# Side-chain substitutions in a nanobody designed against a DUF7344 protein

The DUF7344 domain-containing protein from Natronoarchaeum poses a problem of mixed chemistry. Its site combines helices and loops in which acidic side chains lie among apolar ones, so a binder must cover hydrophobic surface while accommodating negative charge. All structures and outcomes described here were predicted by a model, and none was tested experimentally.

Target sequence: MRSRENYATDAVFECLAESARRAVIEVLCDRTTATLDELADAVAEQGDTRGGPADRLVPELHHRHLPKLADAGLVEYDAEGGVVEATERTRAADVVAQSVEQCSLLSPDVDATGGEPVHLD

Starting nanobody: QVQLVESGGGLVQPGGRLRLSCAASGFTFGPRNMQWYRQSPGTERELVAAIYNTYGTIDYGDSVKGRFTISRDNAKTTVYLEMNSLKPEDTATYYCSASRFGREYWGRGTQVTVSS

This is the structural model for those sequences.
Amino acid sequence: MRSRENYATDAVFECLAESARRAVIEVLCDRTTATLDELADAVAEQGDTRGGPADRLVPELHHRHLPKLADAGLVEYDAEGGVVEATERTRAADVVAQSVEQCSLLSPDVDATGGEPVHLD
Amino acid sequence: QVQLVESGGGLVQPGGRLRLSCAASGFTFGPRNMQWYRQSPGTERELVAAIYNTYGTIDYGDSVKGRFTISRDNAKTTVYLEMNSLKPEDTATYYCSASRFGREYWGRGTQVTVSS
Repeated sequence: MRSRENYATDAVFECLAESARRAVIEVLCDRTTATLDELADAVAEQGDTRGGPADRLVPELHHRHLPKLADAGLVEYDAEGGVVEATERTRAADVVAQSVEQCSLLSPDVDATGGEPVHLD
Repeated sequence: QVQLVESGGGLVQPGGRLRLSCAASGFTFGPRNMQWYRQSPGTERELVAAIYNTYGTIDYGDSVKGRFTISRDNAKTTVYLEMNSLKPEDTATYYCSASRFGREYWGRGTQVTVSS
């Protein structure tokens, strides 16, 4: 059905709009399987301003991010086991997410003399 | 603490070759993308070569295509730049960078000087 395909495309773009969900996809592309704690660590590596306070990362993954990703077919989430698995669509979503991340990394504020990373708030 | 350490720079004659290395450490998940940039005094930093993600996509700056080769070790924590047919305009500080989860990290750089 054409309408189901259009809905699925919109759902994928909505999923990729948040940096936390892009980090989830990135981990699963590399590892195929990850726990909630591992995914929270990945989100924490992005910096606290984008993922929110660190003590909220696991609840936000469980209640909001992973259900949304699962509904779009981008992950399989076993909530009882706390395990998340890649699907056949995870890699394609990762390619799109990487393109978005590269646009952010083209910021002119990147310092080539070494030092601390530059982050956009 | 994330660290990127470049090595292998030096003085070389035109037409010569060098191999640069960059070792990444301190990443929780390891770096995903690794790149070489270069900068001469008074110029803007430019991309030399990049390896993106586990799919092995490689990109080169136009001025180095066919002369430079980027590669990565099996553990994906070290990136190499083999530089052949070196020219005086390749003289620059060469910086390693790496990214993970949308965050980019930089090394301190290694000097390459091509002079007769």

Numbering is sequential along each chain and follows no antibody scheme. Each step made substitutions in the current lead, initially the starting nanobody, and was compared with it.

## Step 1: Gly102Ser

Given Gly102Ser, the model expected greatly diminished binding. The CDR3 glycine had only grazed target Glu101, yet the serine variant could not be placed reliably. The loop may need glycine's small size or backbone freedom. The lead was unchanged.

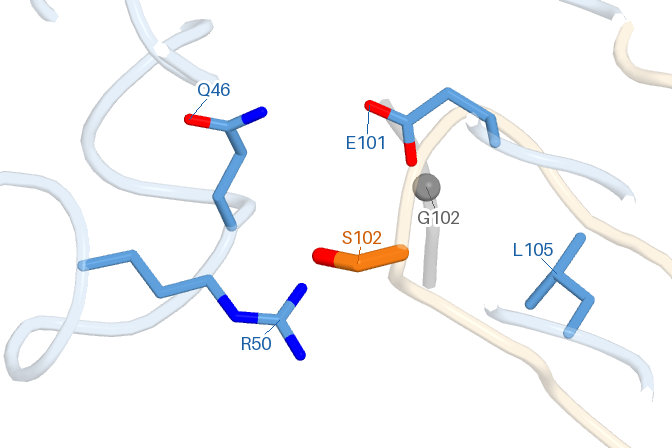
Gly102Ser overlaid on the earlier pose near target Gln46 and Glu101, with the old side chain gray, the new one orange and target residues blue. These views use one predicted model apiece and draw its polar contacts as dashes; only those that persist from model to model count as bonds in the text.

## Step 2: Tyr55Glu and Phe101Tyr

Modeled together, Tyr55Glu and Phe101Tyr appeared to impair binding severely. Tyr55 in CDR2 had rested against target Arg91 and Val95. Phe101 in CDR3 had nestled among target Ala23, Glu26, Val27, Ala42, Glu45 and Gln46, its backbone hydrogen-bonding to Glu26 and Gln46. The variant had no dependable pose and was discarded, with neither substitution separately implicated.

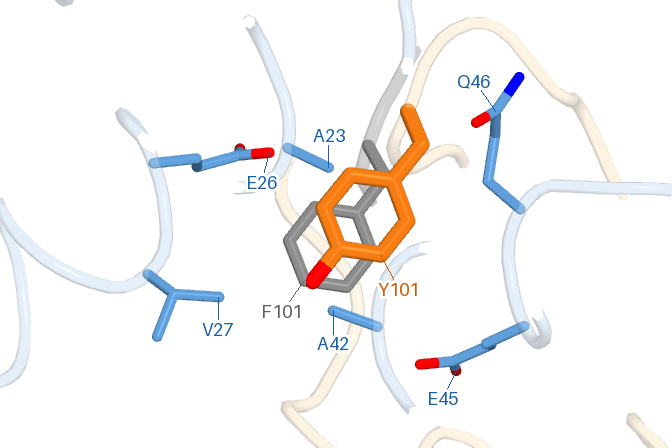
Phe101Tyr with target Ala23, Glu26, Val27, Ala42, Glu45 and Gln46.

## Step 3: Phe101Asp

With Phe101Asp, predicted binding got much worse, and no convincing complex formed. Aspartate probably failed to cover the apolar surface beneath the ring while bringing negative charge close to target Glu26 and Glu45. Phenylalanine was retained.

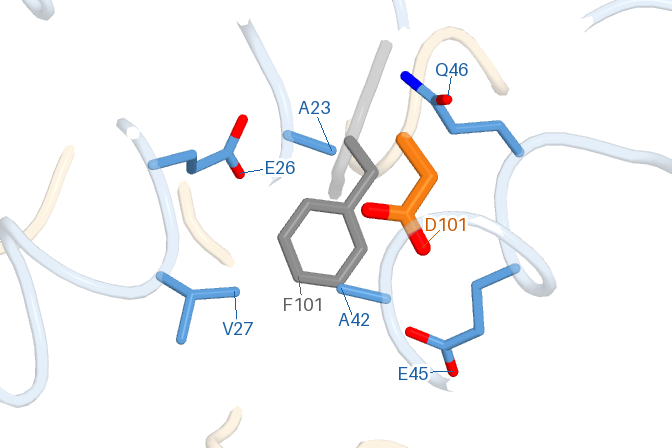
Phe101Asp overlaid on the earlier pose among target Ala23, Glu26, Val27 and Glu45.

## Step 4: Glu104Gln

Predicted engagement of the target by the Glu104Gln variant intensified. The CDR3 glutamate had brushed target Leu105 and Val110, whereas glutamine settled against Leu105. A neutral amide is plausibly easier than a carboxylate to place beside a leucine on an acidic surface. This variant became the current lead.

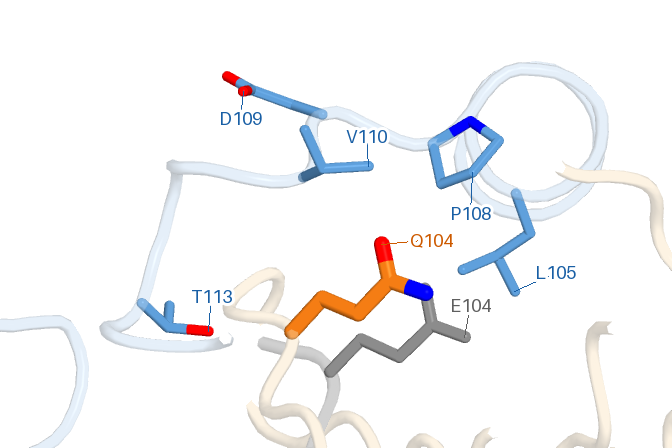
Glu104Gln with target Leu105, Asp109 and Val110.

## Step 5: Asn33Leu

For Asn33Leu, the model expected diminished binding. The CDR1 asparagine had hydrogen-bonded to target Gln98, which a leucine side chain cannot do. The nanobody shifted, gaining a bond from its Asn53 to target Asp30 but losing packing on target Gln102 and Val95 and the backbone bond from its Phe101 to target Gln46. These combined losses probably outweighed the gain, and asparagine stayed.

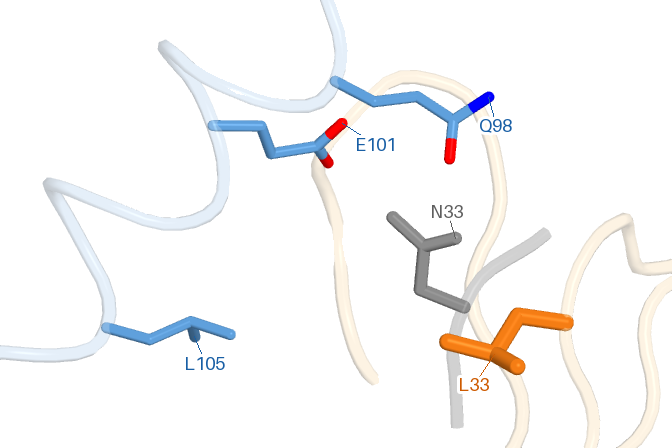
Asn33Leu with target Gln98, Glu101 and Leu105.

## Step 6: Arg32Asn

The modeled Arg32Asn substitution appeared to impair binding greatly. Arg32 in CDR1 had lain against target Glu26 and formed salt bridges with both Glu26 and Asp94. Asparagine lacks the charge and reach for this, which may explain why the variant's position was unresolved. It was not kept.

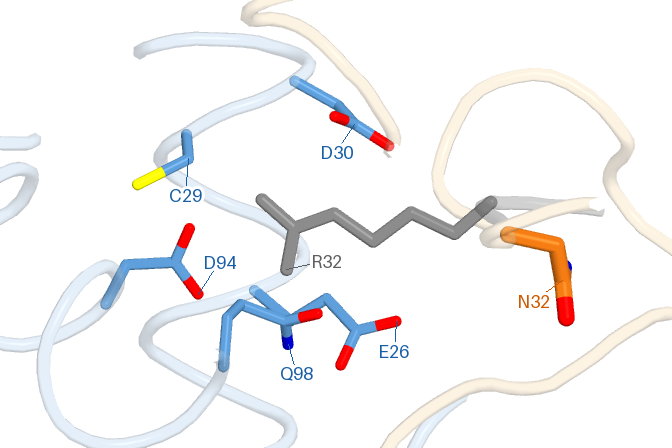
Arg32Asn overlaid on the earlier pose near target Glu26, Asp94 and Gln98.

## Step 7: Tyr52Asn

When it came to Tyr52Asn, predicted binding got better. The CDR2 tyrosine had leaned on target Gln102, while asparagine made no lasting contact. The nanobody repositioned, bringing its Thr54 against target Cys29. Removing the ring may have allowed a better fit, although the contacts do not establish this. The variant became the current lead.

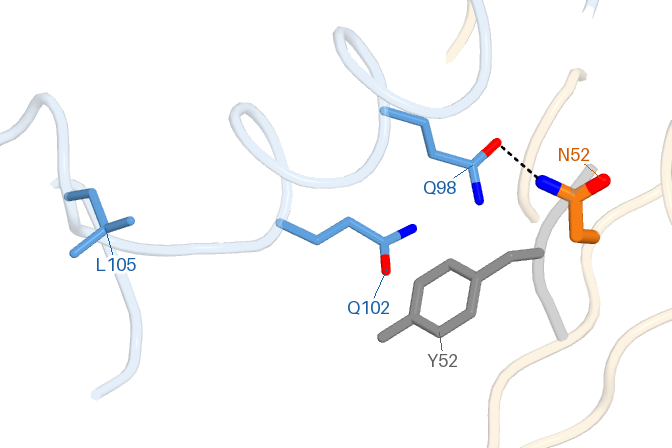
Tyr52Asn with target Gln98, Gln102 and Leu105.

## Step 8: Tyr55Glu and Phe101Trp

Computed engagement by the variant carrying Tyr55Glu and Phe101Trp waned sharply. Glu55 formed a salt bridge with target Arg91 but gave up tyrosine's packing on Arg91 and Val95 and its hydrogen bond to target Asp94. In a shifted pose, Trp101 retained much of the earlier packing but lost target Val27 and the backbone bond to Gln46. Binder Arg100 gained packing on target Glu26, while binder Arg103 left Gln46. Either substitution could have been responsible, and both were dropped.

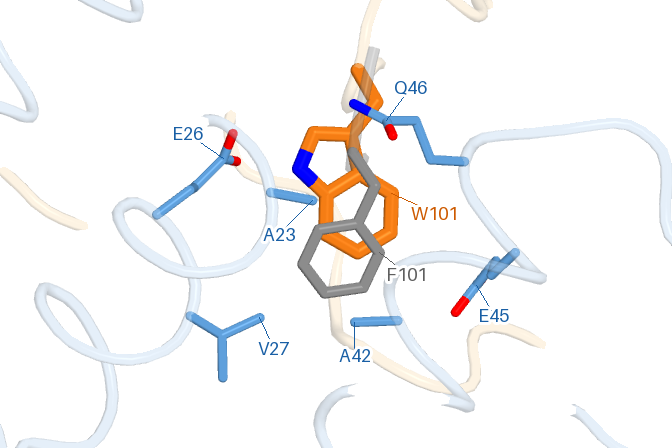
Phe101Trp with target Ala23, Glu26, Val27, Ala42, Glu45 and Gln46.

## Step 9: Gly102Lys and Tyr105Arg

Given Gly102Lys and Tyr105Arg, the model expected far weaker binding and found no reliable arrangement. In CDR3, Gly102 had skimmed target Glu26 and Glu101, and Tyr105 had skimmed target Glu45. Nearby acids thus did not guarantee a benefit from positive charge. Losing the glycine may again have mattered, but its effect was not isolated. The lead stood.

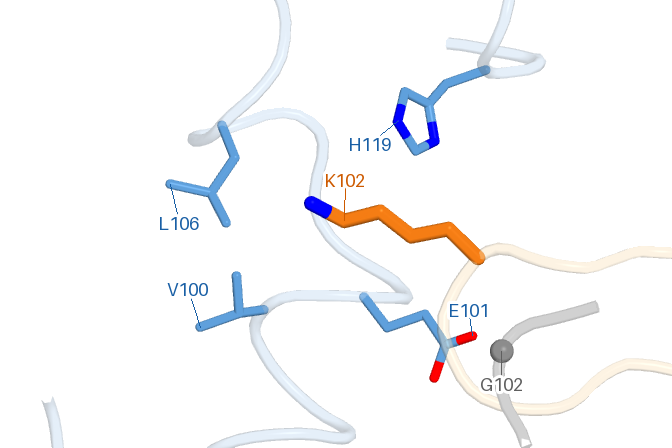
Gly102Lys overlaid on the earlier pose near target Val100, Glu101 and His119.

## Step 10: Arg32Tyr

In the model, Arg32Tyr appeared to impair binding severely, leaving the docking uncertain. Tyrosine offers bulk and a hydrogen-bond donor, but presumably could not replace the salt bridges to target Glu26 and Asp94. Arginine was retained.

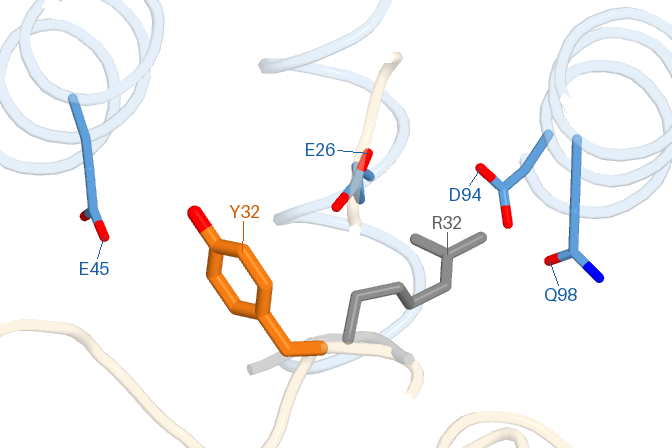
Arg32Tyr overlaid on the earlier pose near target Glu26 and Asp94.

## Step 11: Arg100Met

With Arg100Met, predicted binding got much worse. This CDR3 arginine had paired with target Glu26 and Asp30, and the variant lacked a trustworthy pose. Methionine is also long and flexible, so the charged guanidinium was probably the essential feature. The substitution was rejected.

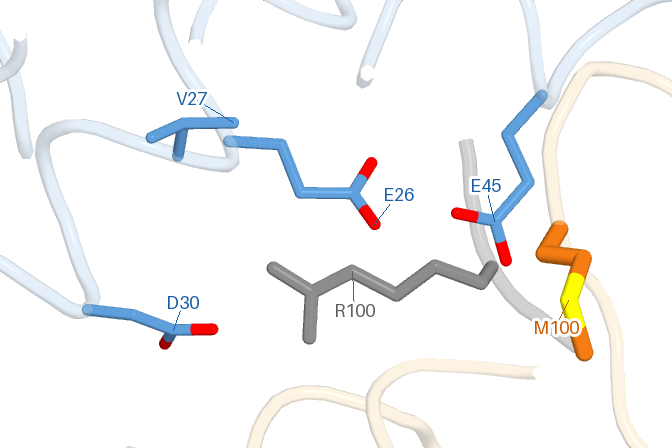
Arg100Met overlaid on the earlier pose near target Glu26 and Asp30.

## Step 12: Thr57Ser

Modeled engagement by the Thr57Ser variant persisted essentially unchanged. The pose moved, but neither CDR2 residue contacted the target consistently, so the lost methyl group apparently mattered little. The lead kept threonine.

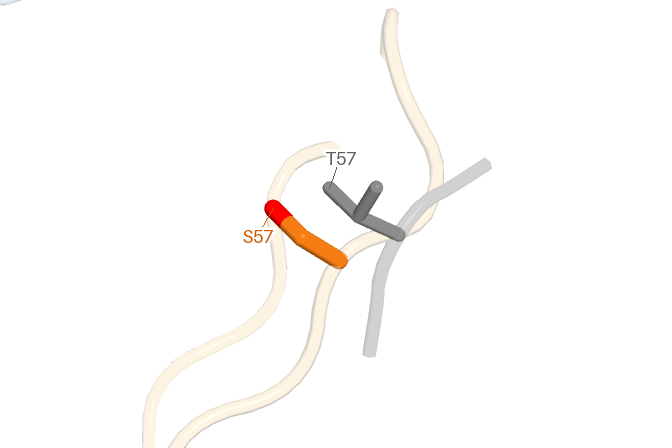
Thr57Ser, with no target residue close enough to be drawn.

## Step 13: Thr54Asp

For Thr54Asp, the model expected diminished binding. The CDR2 threonine had touched target Cys29 and hydrogen-bonded to target Asp30. Aspartate instead placed a carboxylate near Asp30, probably exchanging attraction for repulsion. It was not carried forward.

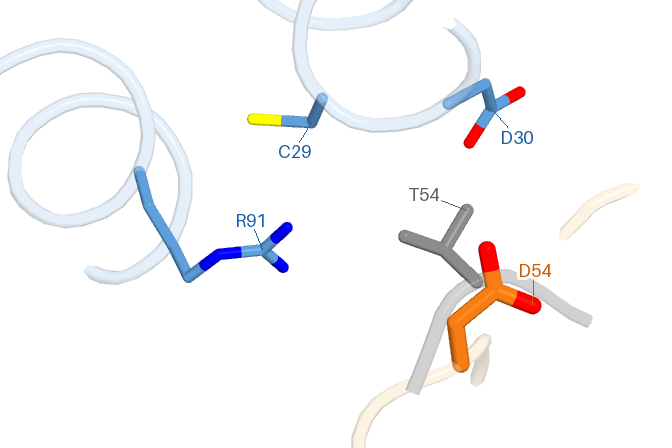
Thr54Asp with target Cys29, Asp30 and Arg91.

## Step 14: Phe101Tyr

Modeled alone, Phe101Tyr appeared to impair binding greatly. Tyrosine packed against the same target residues but lost the backbone bond to Gln46. Binder Phe29 also left target Asp41, while binder Arg100 gained packing on target Glu26. These modest changes do not fully explain so large a decline, though the pocket may tolerate neither extra bulk nor polarity. Phenylalanine remained.

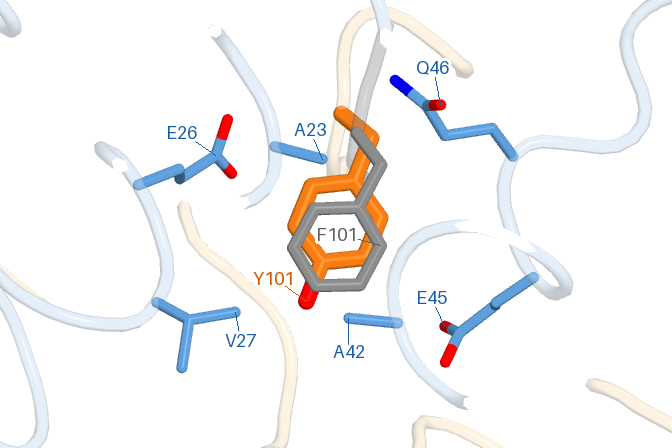
Phe101Tyr with target Ala23, Glu26, Val27, Ala42, Glu45 and Gln46.

## Step 15: Asn52Arg and Arg103Gly

When it came to Asn52Arg with Arg103Gly, predicted binding got far worse, and no credible pose emerged. Asn52 in CDR2 had made no persistent contact, while Arg103 in CDR3 had rested on target Gln46. Renewed bulk at the former, or lost packing and greater flexibility at the latter, could have been the cause. Neither was kept.

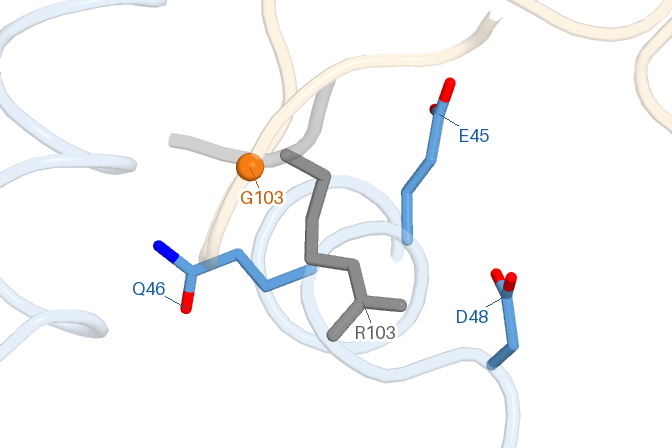
Arg103Gly overlaid on the earlier pose near target Glu45, Gln46 and Asp48.

## Step 16: Arg32Trp

Predicted engagement by the Arg32Trp variant waned steeply, and its placement was uncertain. Like asparagine and tyrosine, tryptophan is neutral, which suggested that target Glu26 and Asp94 need a positive partner whatever its replacement's size. The lead was unchanged.

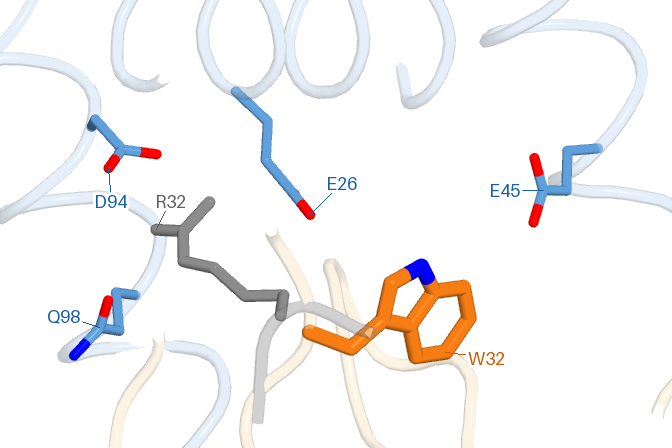
Arg32Trp overlaid on the earlier pose near target Glu26 and Asp94.

## Step 17: Phe29Pro

Given Phe29Pro, the model expected diminished binding. The CDR1 ring had covered target Val27, Arg31, Asp41 and Ala42, whereas proline only grazed Arg31. The shifted nanobody gained contacts with target Gln98, Gln102 and Pro108, but lost its Thr28 backbone bond to target Glu45 and packing on target Cys29 and Gln46. Proline probably left the patch uncovered and may have distorted the loop. Phenylalanine stayed.

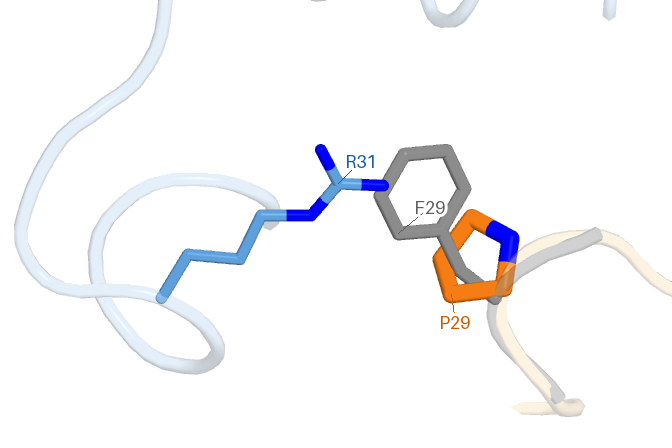
Phe29Pro near target Arg31, with the old binder overlaid on the new pose.

## Step 18: Asn53Leu and Arg103Leu

Modeled together, Asn53Leu and Arg103Leu appeared to enhance binding. Position 53 in CDR2 had no stable contact before or after. Leu103 in CDR3 kept arginine's packing on target Gln46 and added target Pro117 and His119, whose rings plausibly suit an apolar neighbor. As the pose shifted, binder Asn33 bonded to target Gln98, and framework Tyr37 met target Pro108 and bonded to the target's Leu105 backbone. Packing by binder Arg32 on target Glu26 and binder Thr54 on target Cys29 was lost. Neither substitution could be credited alone, and both were carried forward.

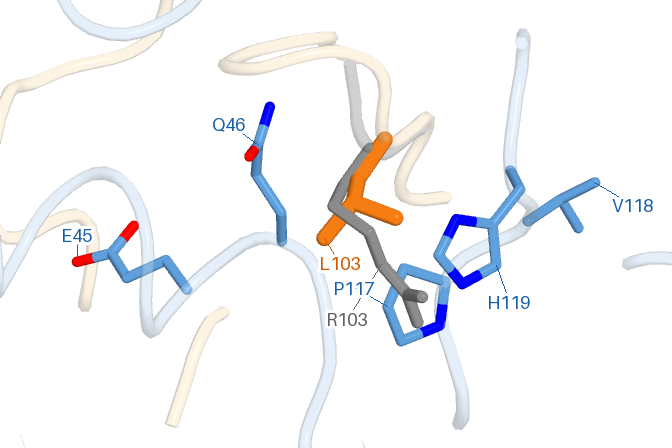
Arg103Leu with target Gln46, Pro117 and His119, with the old binder overlaid on the new pose.

## The resulting design

The best design combined Tyr52Asn, Asn53Leu, Arg103Leu and Glu104Gln. It was predicted to bind far better than the starting nanobody, through a confidently modeled interface.

Final sequence: QVQLVESGGGLVQPGGRLRLSCAASGFTFGPRNMQWYRQSPGTERELVAAINLTYGTIDYGDSVKGRFTISRDNAKTTVYLEMNSLKPEDTATYYCSASRFGLQYWGRGTQVTVSS

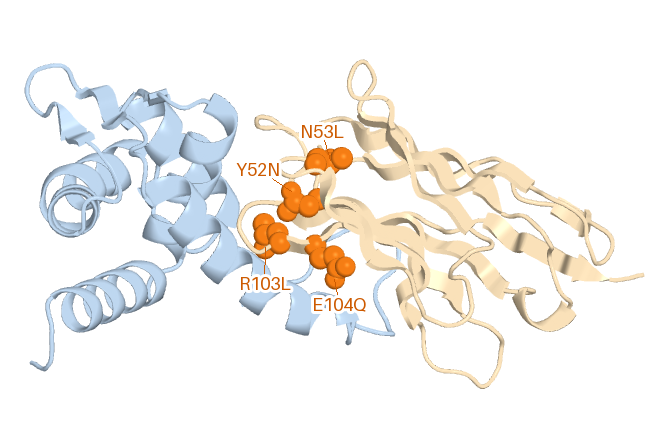
The final complex, with the target pale blue, the binder pale orange and side chains that differ from the start as orange spheres.

## What the target asks of a binder

The predictions favored arginine at binder positions 32 and 100, pairing with target Glu26 and, respectively, Asp94 and Asp30. They favored phenylalanine at binder positions 29 and 101, covering the surface around target Val27 and Ala42. Neutral hydrogen-bonding side chains suited binder positions 33 and 54, facing target Gln98 and Asp30. Binder Tyr55 lay against target Arg91, Asp94 and Val95, although it was never varied alone.

In CDR3, the model preferred glycine at 102 and glutamine at 104, whose backbones ultimately bonded to those of target Leu120 and Val118. Leucine at 103 fitted the same target loop, but was tested only alongside Asn53Leu. In CDR2, asparagine was favored over tyrosine at 52.

The predictions argued against neutralizing either anchoring arginine, placing a carboxylate beside the target's acids, adding a side chain at binder position 102, or replacing either interface phenylalanine, even with as close a relative as tyrosine at 101.